A glutamate stands on a helix of the IscR-regulated protein YhgI from Porphyromonadaceae, an acidic side chain with leucines close by and a strand running alongside. This surface was the target for a nanobody, which was altered one mutant at a time, each compared with the parent sequence, the best design up to that point. All structures and outcomes here were computed, and no affinity was measured.

The target, possibly a single domain of the protein: MTRKLPTESEIKEVLDRDVRPSLMNHSGDVQLKSIRPDGTVVVEFLGSCRFCPAALDTLESLIGGAFANSFPQSNLRVVLGGGVSDSLLSEAKRLMGKTH

The starting nanobody: QVQLVESGGGLVQPGGSLRLSCAASGITLSTSAVGWYRQAPGKQRELVARSNSYGRLTYADSVKGRFTISRDNDKSTVYLQMNSLKPEDTAVYYCNIIVANYVRLEFHLSWGQGTQVTVSS

Backbone model:
Amino acid sequence: MTRKLPTESEIKEVLDRDVRPSLMNHSGDVQLKSIRPDGTVVVEFLGSCRFCPAALDTLESLIGGAFANSFPQSNLRVVLGGGVSDSLLSEAKRLMGKTH
Amino acid sequence: QVQLVESGGGLVQPGGSLRLSCAASGITLSTSAVGWYRQAPGKQRELVARSNSYGRLTYADSVKGRFTISRDNDKSTVYLQMNSLKPEDTAVYYCNIIVANYVRLEFHLSWGQGTQVTVSS
């Protein structure tokens, strides 16, 4: 059977193996918060990553890349759930305003 | 919807060069992370090169110094320049784009259908 969406266990394994070690080197962490009924994967940054302006780059490059490598046949949507600081949101809005 | 079409594969001799293209439609490439993966027969798909949305480049050790990822945002196209090709570079090459929405704090992964690269004498 060809899988279209990974299971909660498979997502946790990828986060534990491919993502969390890099974040822990900078006193941060990530956890799987939920998988919505539509298949959207909700993750939450913990520790210093919650306050880091580069957290969105981490979401895109580290987490997105790990999922692309481990689940190559899945078009996954991933979102950040709670625990994102106001300064991070302000920086993300600033970066979006500067991209064209 | 996002559509990715790879081209530029083919048969080349060892030491030769190829340039792969990935035409993207339905997205704004300048705010996306882009990458190339490859899969040889009987092996798992592996990352070859990635350029994140801020321009940070990552290459597999096996292709460092020989392959260069680039993009042309005006043409919505991602490239992989492959030089000094070796038989072990033989694989199907896939374009991958991660579309990010920084306002909604979400991203999607999208894949192309692949283009064959064969390096043999």
């Amino acid at each position: 059977m060809t899988r279209k969406l990974p299971t909660e266990s498979e997502i946790k394994e990828v986060l534990d193996r491919d993502v969390r070690p890099s974040l822990m080197n900078h006193s941060g962490d990530v956890q799987l918060k939920s998988i919505r009924p539509d298949g959207t994967v909700v993750v939450e940054f913990l520790g210093s990553c919650r306050f880091c302006p580069a957290a969105l780059d981490t979401l895109e490059s580290l987490i997105g890349g790990a999922f692309a490598n481990s689940f190559p046949q899945s078009n996954l949507r991933v979102v950040l759930g709670g625990g994102v600081s106001d300064s991070l949101l302000s920086e993300a809005k600033r970066l979006m305003g500067k991209t064209h | 919807q996002v559509q990715l079409v790879e081209s530029g594969g083919g048969l080349v001799q060892p030491g030769g060069s190829l340039r792969l293209s990935c035409a993207a439609s339905g997205i704004t490439l300048s705010t996306s992370a882009v990458g190339w993966y490859r899969q040889a027969p009987g092996k798992q798909r592996e990352l070859v090169a990635r350029s994140n949305s801020y321009g940070r480049l990552t290459y597999a050790d096996s292709v460092k110094g020989r392959f260069t990822i680039s993009r042309d945002n005006d043409k919505s196209t991602v490239y992989l320049q492959m030089n000094s090709l070796k038989p072990e570079d033989t694989a199907v090459y896939y374009c991958n784009i991660i579309v990010a929405n920084y306002v909604r704090l979400e991203f999607h992964l999208s894949w192309g259908q692949g283009t064959q690269v064969t390096v043999s004498s």

Numbering runs sequentially along each chain, without an antibody scheme. In the starting model, the binder's CDR3 paired backbone to backbone with target Leu76, Val78 and Leu80. Its CDR1, CDR2 and CDR3 all met target Glu60, while framework residues rested on target Ala68, Asn69 and Pro72.

## F107H

Predicted binding by the F107H variant trailed that of the parent sequence. Binder Phe107, in CDR3, had lain against target Leu59, Ile63, Gly64 and Val78, with its backbone hydrogen-bonded to Val78. The histidine mutant could not be placed with confidence. A polar imidazole probably suited this greasy patch poorly, since burying its nitrogens costs their hydrogen bonds to water.

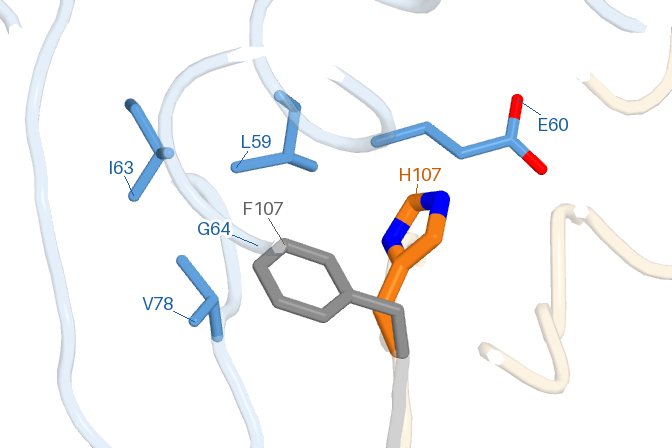
F107H beside target Leu59, Glu60, Ile63, Gly64 and Val78, with the old side chain in gray, the new in orange and target residues in blue. Dashes in these pictures mark polar contacts in a single prediction; the text goes by what most predictions agree on, which may be fewer bonds.

## I98Y + L109F + S110D

With I98Y + L109F + S110D present, the binder's modelled hold on the target loosened. Within CDR3, Ile98 had rested on target Gly64, Leu109 had covered target Phe67 and Ala68, and Ser110 had grazed target Asn75. No reliable binding geometry emerged. The larger rings may have crowded the helix, but neither they nor the new charge could be blamed separately.

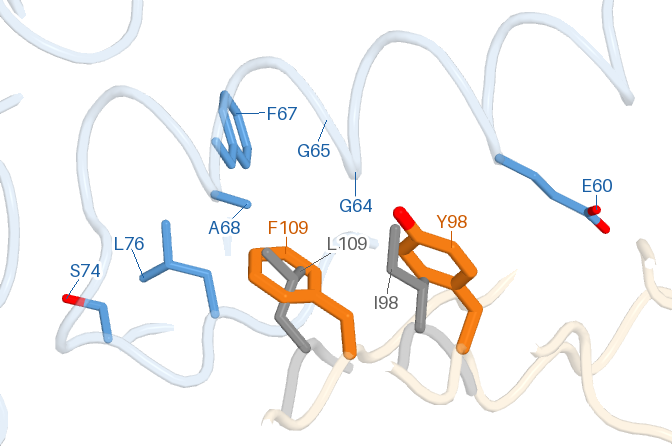
L109F and I98Y near target Glu60, Gly64, Phe67, Ala68 and Leu76.

## S30M + I98M

The computed verdict on S30M + I98M was essentially unchanged binding. Binder position 30, in CDR1, lost its faint touch on target Thr99. In CDR3, Met98 leaned on target Glu60 where isoleucine had met Gly64, and binder Arg56 gained a salt bridge to target Asp57. The flexible, nonpolar methionine seemed an acceptable substitute, but the parent sequence was retained.

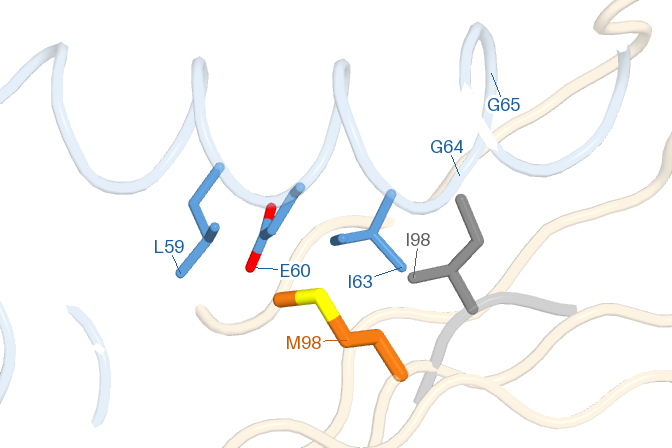
I98M against target Leu59, Glu60, Ile63, Gly64 and Gly65.

## R50V + L109G

The prediction was that R50V + L109G weakened binding. Binder Arg50, in CDR2, had only brushed target Gly65, whereas Leu109 had packed on target Phe67 and Ala68 and paired its backbone with Leu76. The mutant's position on the target was uncertain. Glycine removes a hydrophobic side chain and makes a strand floppier, a plausible cause, although the swap was never tested alone.

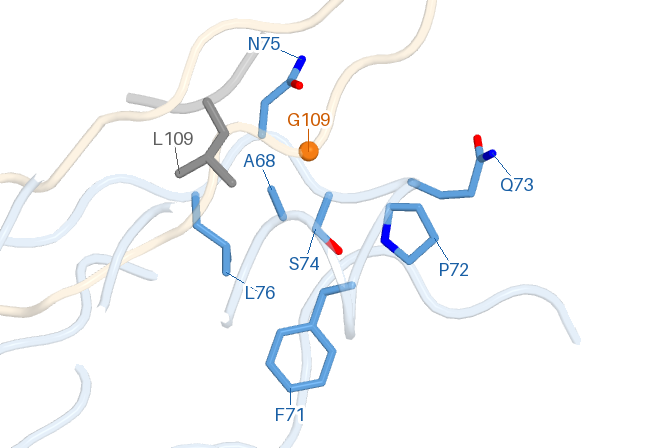
L109G, laid onto the parent's pose, near target Ala68, Phe71, Pro72 and Leu76.

## Y54Q + Y102F + E106K

When Y54Q + Y102F + E106K was introduced, predicted binding weakened. Binder Tyr54, in CDR2, had packed on target Leu95. In CDR3, Tyr102 had hydrogen-bonded to target Glu60 while lying on Leu56 and Met96, and Glu106 had formed a salt bridge with target Arg77. The mutant yielded no dependable complex. Phenylalanine lacks tyrosine's hydroxyl, and lysine would bring a positive charge toward an arginine. The charge reversal was the natural suspect, though an unproven one.

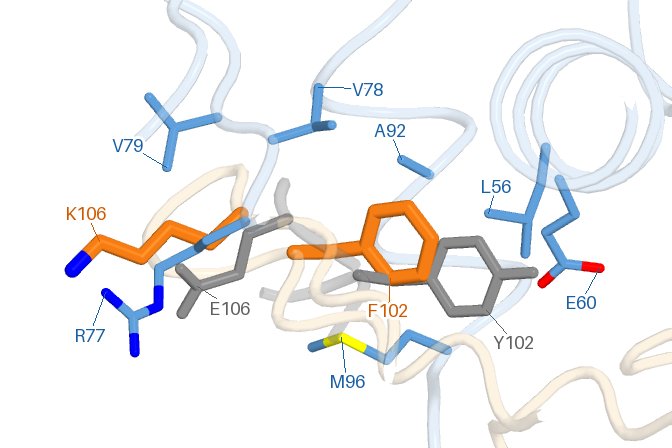
Y102F and E106K with target Leu56, Glu60, Arg77, Val79 and Met96.

## I98F

I98F was expected to leave binding much as it was. The ring in CDR3 extended the contact with target Gly64 to Leu59 and Glu60. Binder Arg45 and Arg50 gained hydrogen bonds to the backbone of target Pro72 and Glu60, respectively, and binder Val103 reached target Met96. There was evidently room for an aromatic side chain, but the added contacts brought no advantage, and Ile98 stayed.

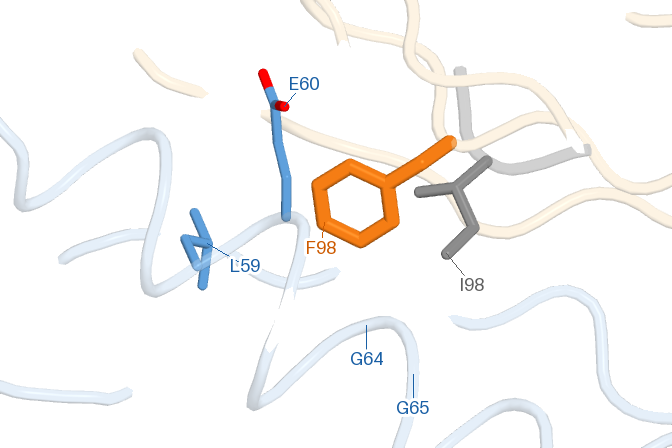
I98F over target Leu59, Glu60, Gly64 and Gly65.

## F107L

Modelled binding by the F107L variant surpassed that of the parent sequence. Leucine kept the CDR3 backbone bond to target Val78 and packed on target Leu59 and Glu60, giving up the ring's packing on Ile63, Gly64 and Val78. Taken with the histidine result, this suggested a site that preferred a nonpolar side chain and accommodated a compact, branched one more comfortably than a flat ring. The mutant became the parent sequence.

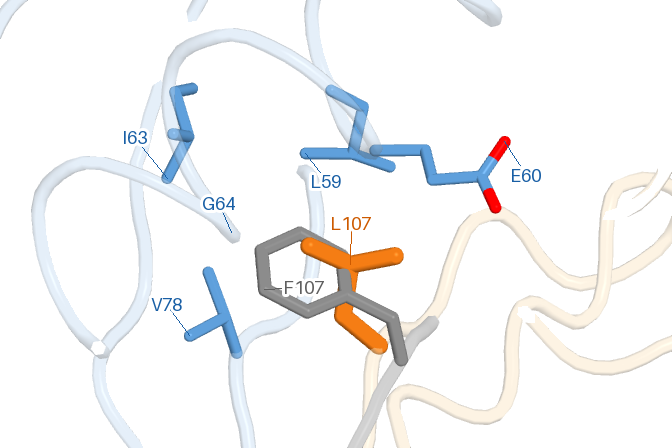
F107L among target Leu59, Glu60, Ile63, Gly64 and Val78.

## A100L

With A100L in place, the binder's predicted grip held steady. Binder Ala100, in CDR3, had made no consistent contact, and leucine reached target Leu56. Two leucines are chemically well matched, but this meeting apparently added little, and the swap was not carried forward.

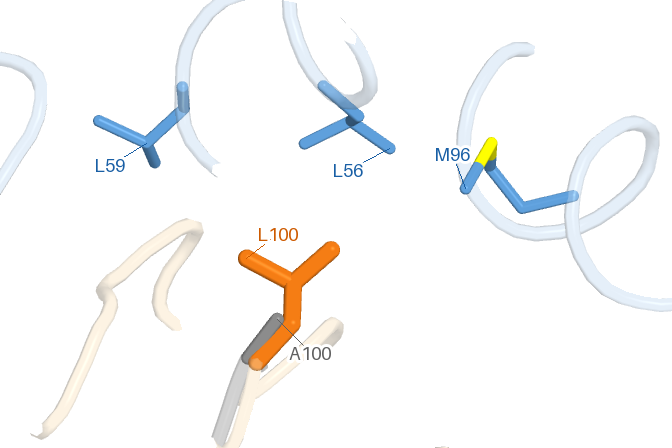
A100L near target Leu56, Leu59 and Met96.

## S53H + Y54L + Y102A

For S53H + Y54L + Y102A, the computed verdict was little change in binding. In CDR2, His53 preserved serine's hydrogen bonding to target Glu60 and added a bond to Asp57, while Leu54 lost tyrosine's marginal contact with target Leu95. Ala102 gave up the ring's packing on target Leu56, Ala92 and Met96, only skimming Leu56, against which binder Ala100 now settled. Gains may have offset losses, or Tyr102 may have mattered less than its contacts implied. The parent sequence stood.

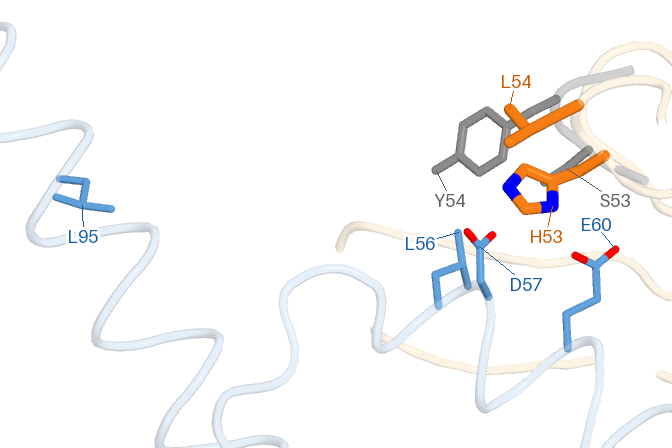
S53H and Y54L with target Leu56, Asp57, Glu60 and Leu95.

## I98N

The models indicated that I98N weakened binding. Binder Ile98 had covered target Gly64, and with asparagine the complex could not be confidently modelled. A glycine leaves the helix surface open to close packing but offers no side chain to satisfy an amide. Since methionine and phenylalanine had been tolerated, position 98 appeared to need nonpolar character more than a particular shape.

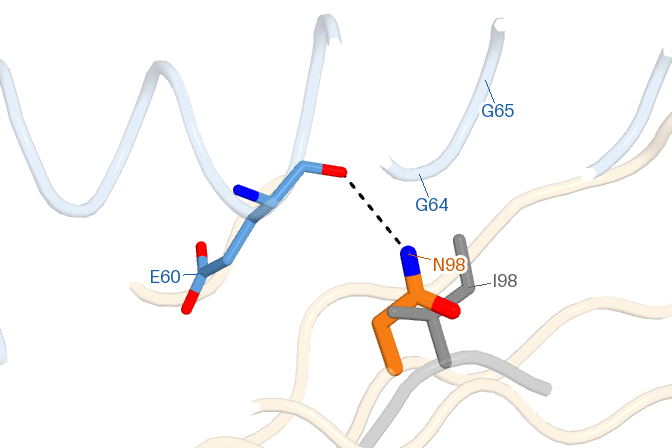
I98N facing target Glu60, Gly64 and Gly65.

## Y54F + Y102D

On introduction of Y54F + Y102D, computed binding declined. Binder Tyr54 had scarcely reached target Leu95, while Tyr102 had lain on target Leu56, Ala92 and Met96. No convincing pose was found. Because alanine had been tolerated at 102 in another combination, loss of the ring was an incomplete explanation. Aspartate's charge, held close to the backbone, may have been awkward beside Leu56, but the swap at 54 could also have contributed.

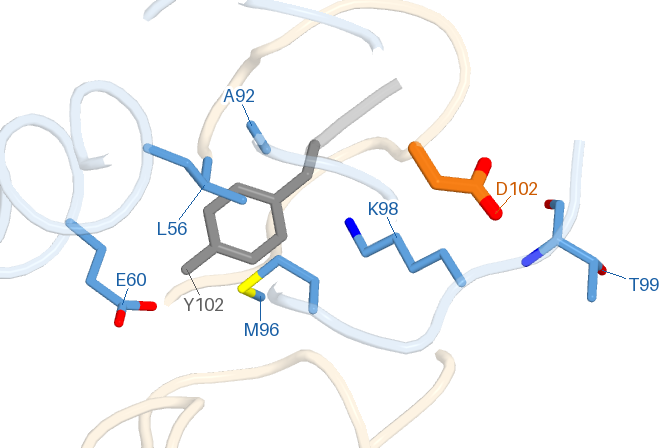
Y102D near target Leu56, Glu60, Ala92 and Met96.

## S53R + L109I

S53R + L109I was expected to improve binding. In CDR2, Arg53 replaced serine's hydrogen bonds to target Glu60 with a salt bridge and packed against that residue. In CDR3, Ile109 kept leucine's contacts with target Gly64, Phe67 and Ala68 and its backbone bond to Leu76, and now packed on Leu76 too. Framework Arg45 and Trp111 gained hydrogen bonds to the backbone of target Pro72. Both swaps made chemical sense, arginine complementing an acid and β-branched isoleucine favoring a strand, though their shares could not be separated. Both entered the parent sequence.

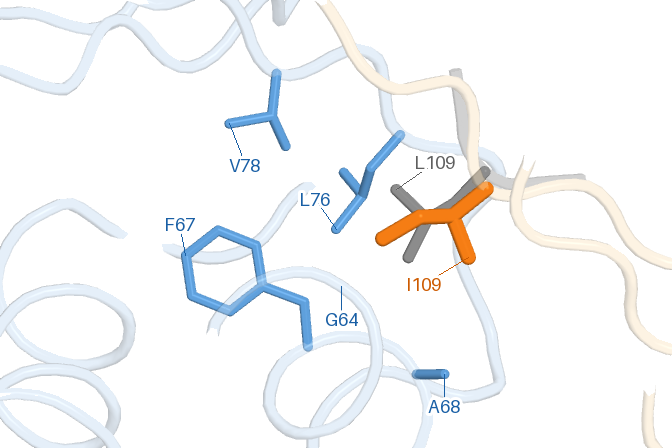
L109I with target Gly64, Phe67, Ala68, Leu76 and Val78.

## Y102Q + E106D + I109L

Predicted binding by the Y102Q + E106D + I109L variant fell short of that of the parent sequence. Of these CDR3 residues, Gln102 retained target Leu56 but lost Met96 and the hydrogen bond to Glu60. Asp106 still touched target Val79 but no longer bridged to Arg77, probably because aspartate is one carbon shorter than glutamate. Leu109 made the same contacts as isoleucine. The broken salt bridge was a reasonable explanation, although no swap was isolated.

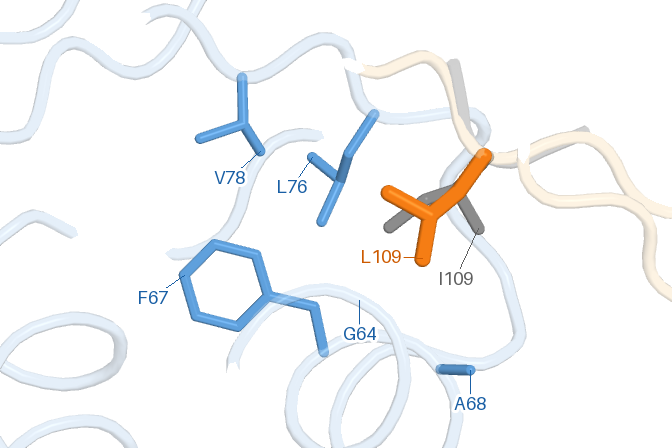
I109L beside target Gly64, Phe67, Ala68, Leu76 and Val78.

## N96T

With N96T present, the modelled hold on the target slackened. Binder Asn96, at the base of CDR3, had made only glancing contact with target Ala68, and threonine made no steady contact. Farther off, binder Arg45 and Trp111 lost their hydrogen bonds to the backbone of target Pro72, as Trp111 moved onto Gln73 and Ser74. The effect therefore seemed indirect, perhaps a change in how the framework sat on the target's loop.

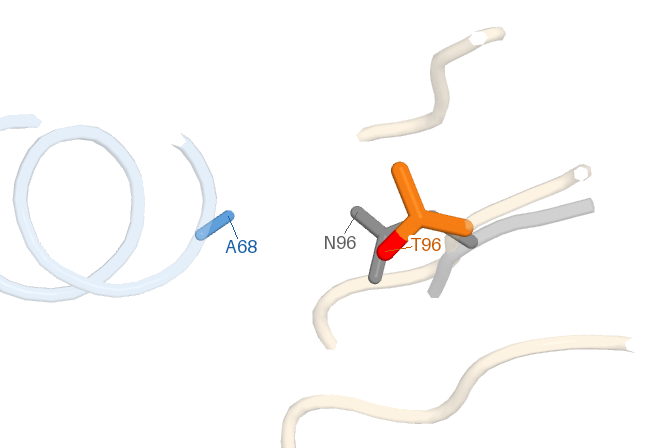
N96T near target Ala68.

## Y54R + V99E + H108T

The computed verdict on Y54R + V99E + H108T was improved binding. Binder Tyr54, which in this parent hydrogen-bonded to target Asp57, gave way to an arginine that formed a salt bridge with it, and binder Arg53 now bridged to Asp57 as well. In CDR3, position 99 made no steady contact before or after, and Thr108 only grazed target Leu76 and Arg77, where histidine had packed on Arg77. Positive charge facing the acidic helix was the likeliest source of the gain, but the swaps were tested together and all were kept.

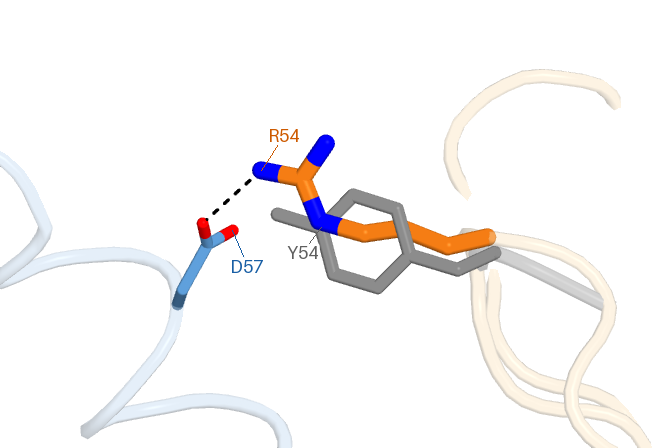
Y54R opposite target Asp57.

## N52T + Y102E

The prediction for N52T + Y102E was stronger binding. Thr52, in CDR2, lightly touched target Glu60, where asparagine had made no lasting contact. Glu102 packed on target Leu56 as tyrosine had, presumably through its methylene groups, which carry the charge farther out than in aspartate. Binder Arg53 gained packing on Leu56, while Ile109 lost target Gly64 and Ala68. These contacts did not clearly explain the improvement. Both swaps were adopted.

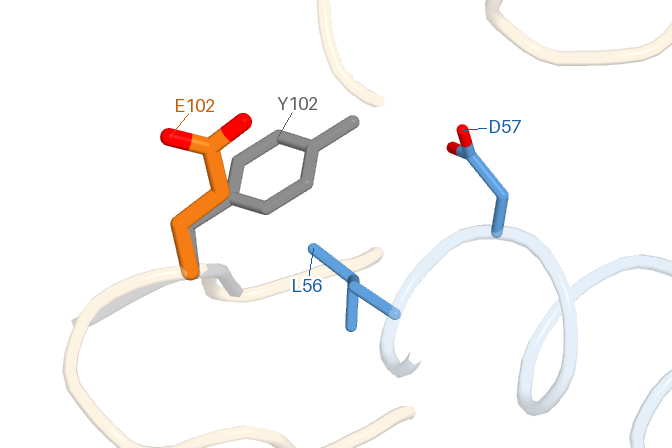
Y102E near target Leu56 and Asp57.

## The resulting design

The best design carried N52T + S53R + Y54R + V99E + Y102E + F107L + H108T + L109I. It was predicted to bind far better than the starting nanobody, with a confidently modelled interface.

Its sequence: QVQLVESGGGLVQPGGSLRLSCAASGITLSTSAVGWYRQAPGKQRELVARSTRRGRLTYADSVKGRFTISRDNDKSTVYLQMNSLKPEDTAVYYCNIIEANEVRLELTISWGQGTQVTVSS

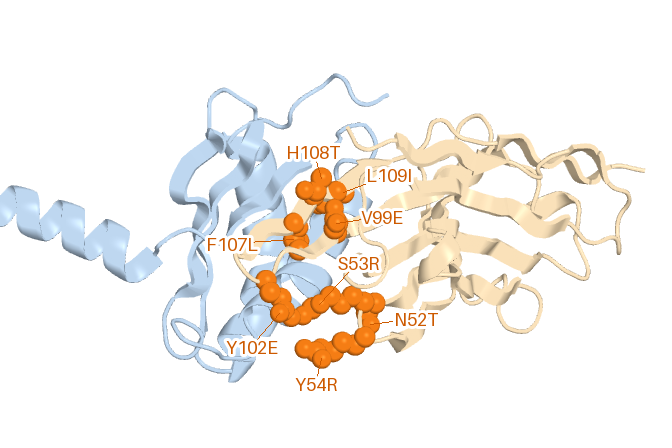
The whole final complex, with the target in pale blue, the binder in pale orange and the side chains that differ from the start as orange spheres.

## What the target asked of a binder

The predictions favored a CDR3 running along the target's strand, with binder residues 105, 107 and 109 bonded through the backbone to target Leu80, Val78 and Leu76. Aliphatic side chains suited all three. Leucine at 107 was the one improvement traced to a single swap, and isoleucine at 109 belonged to a favored pair. Binder position 98 called for a nonpolar residue over target Gly64.

Around this core, the models favored complementary charges: arginines at binder positions 53 and 54 for target Asp57 and Glu60, and a glutamate at 106 long enough to reach target Arg77. Binder Tyr37, Arg45 and Trp111 held the target's surface from Ala68 to Asn75, and Asn96 was best left in place. Position 102 needed no aromatic ring, but its preferences remained unresolved.

The clearest things to avoid were polar replacements at binder positions 98 and 107, and threonine at 96. Glycine or phenylalanine at 109, and lysine or aspartate at 106, were also disfavored, though only in combination with other swaps. Extra hydrophobic contact at 98 or 100 brought no predicted benefit.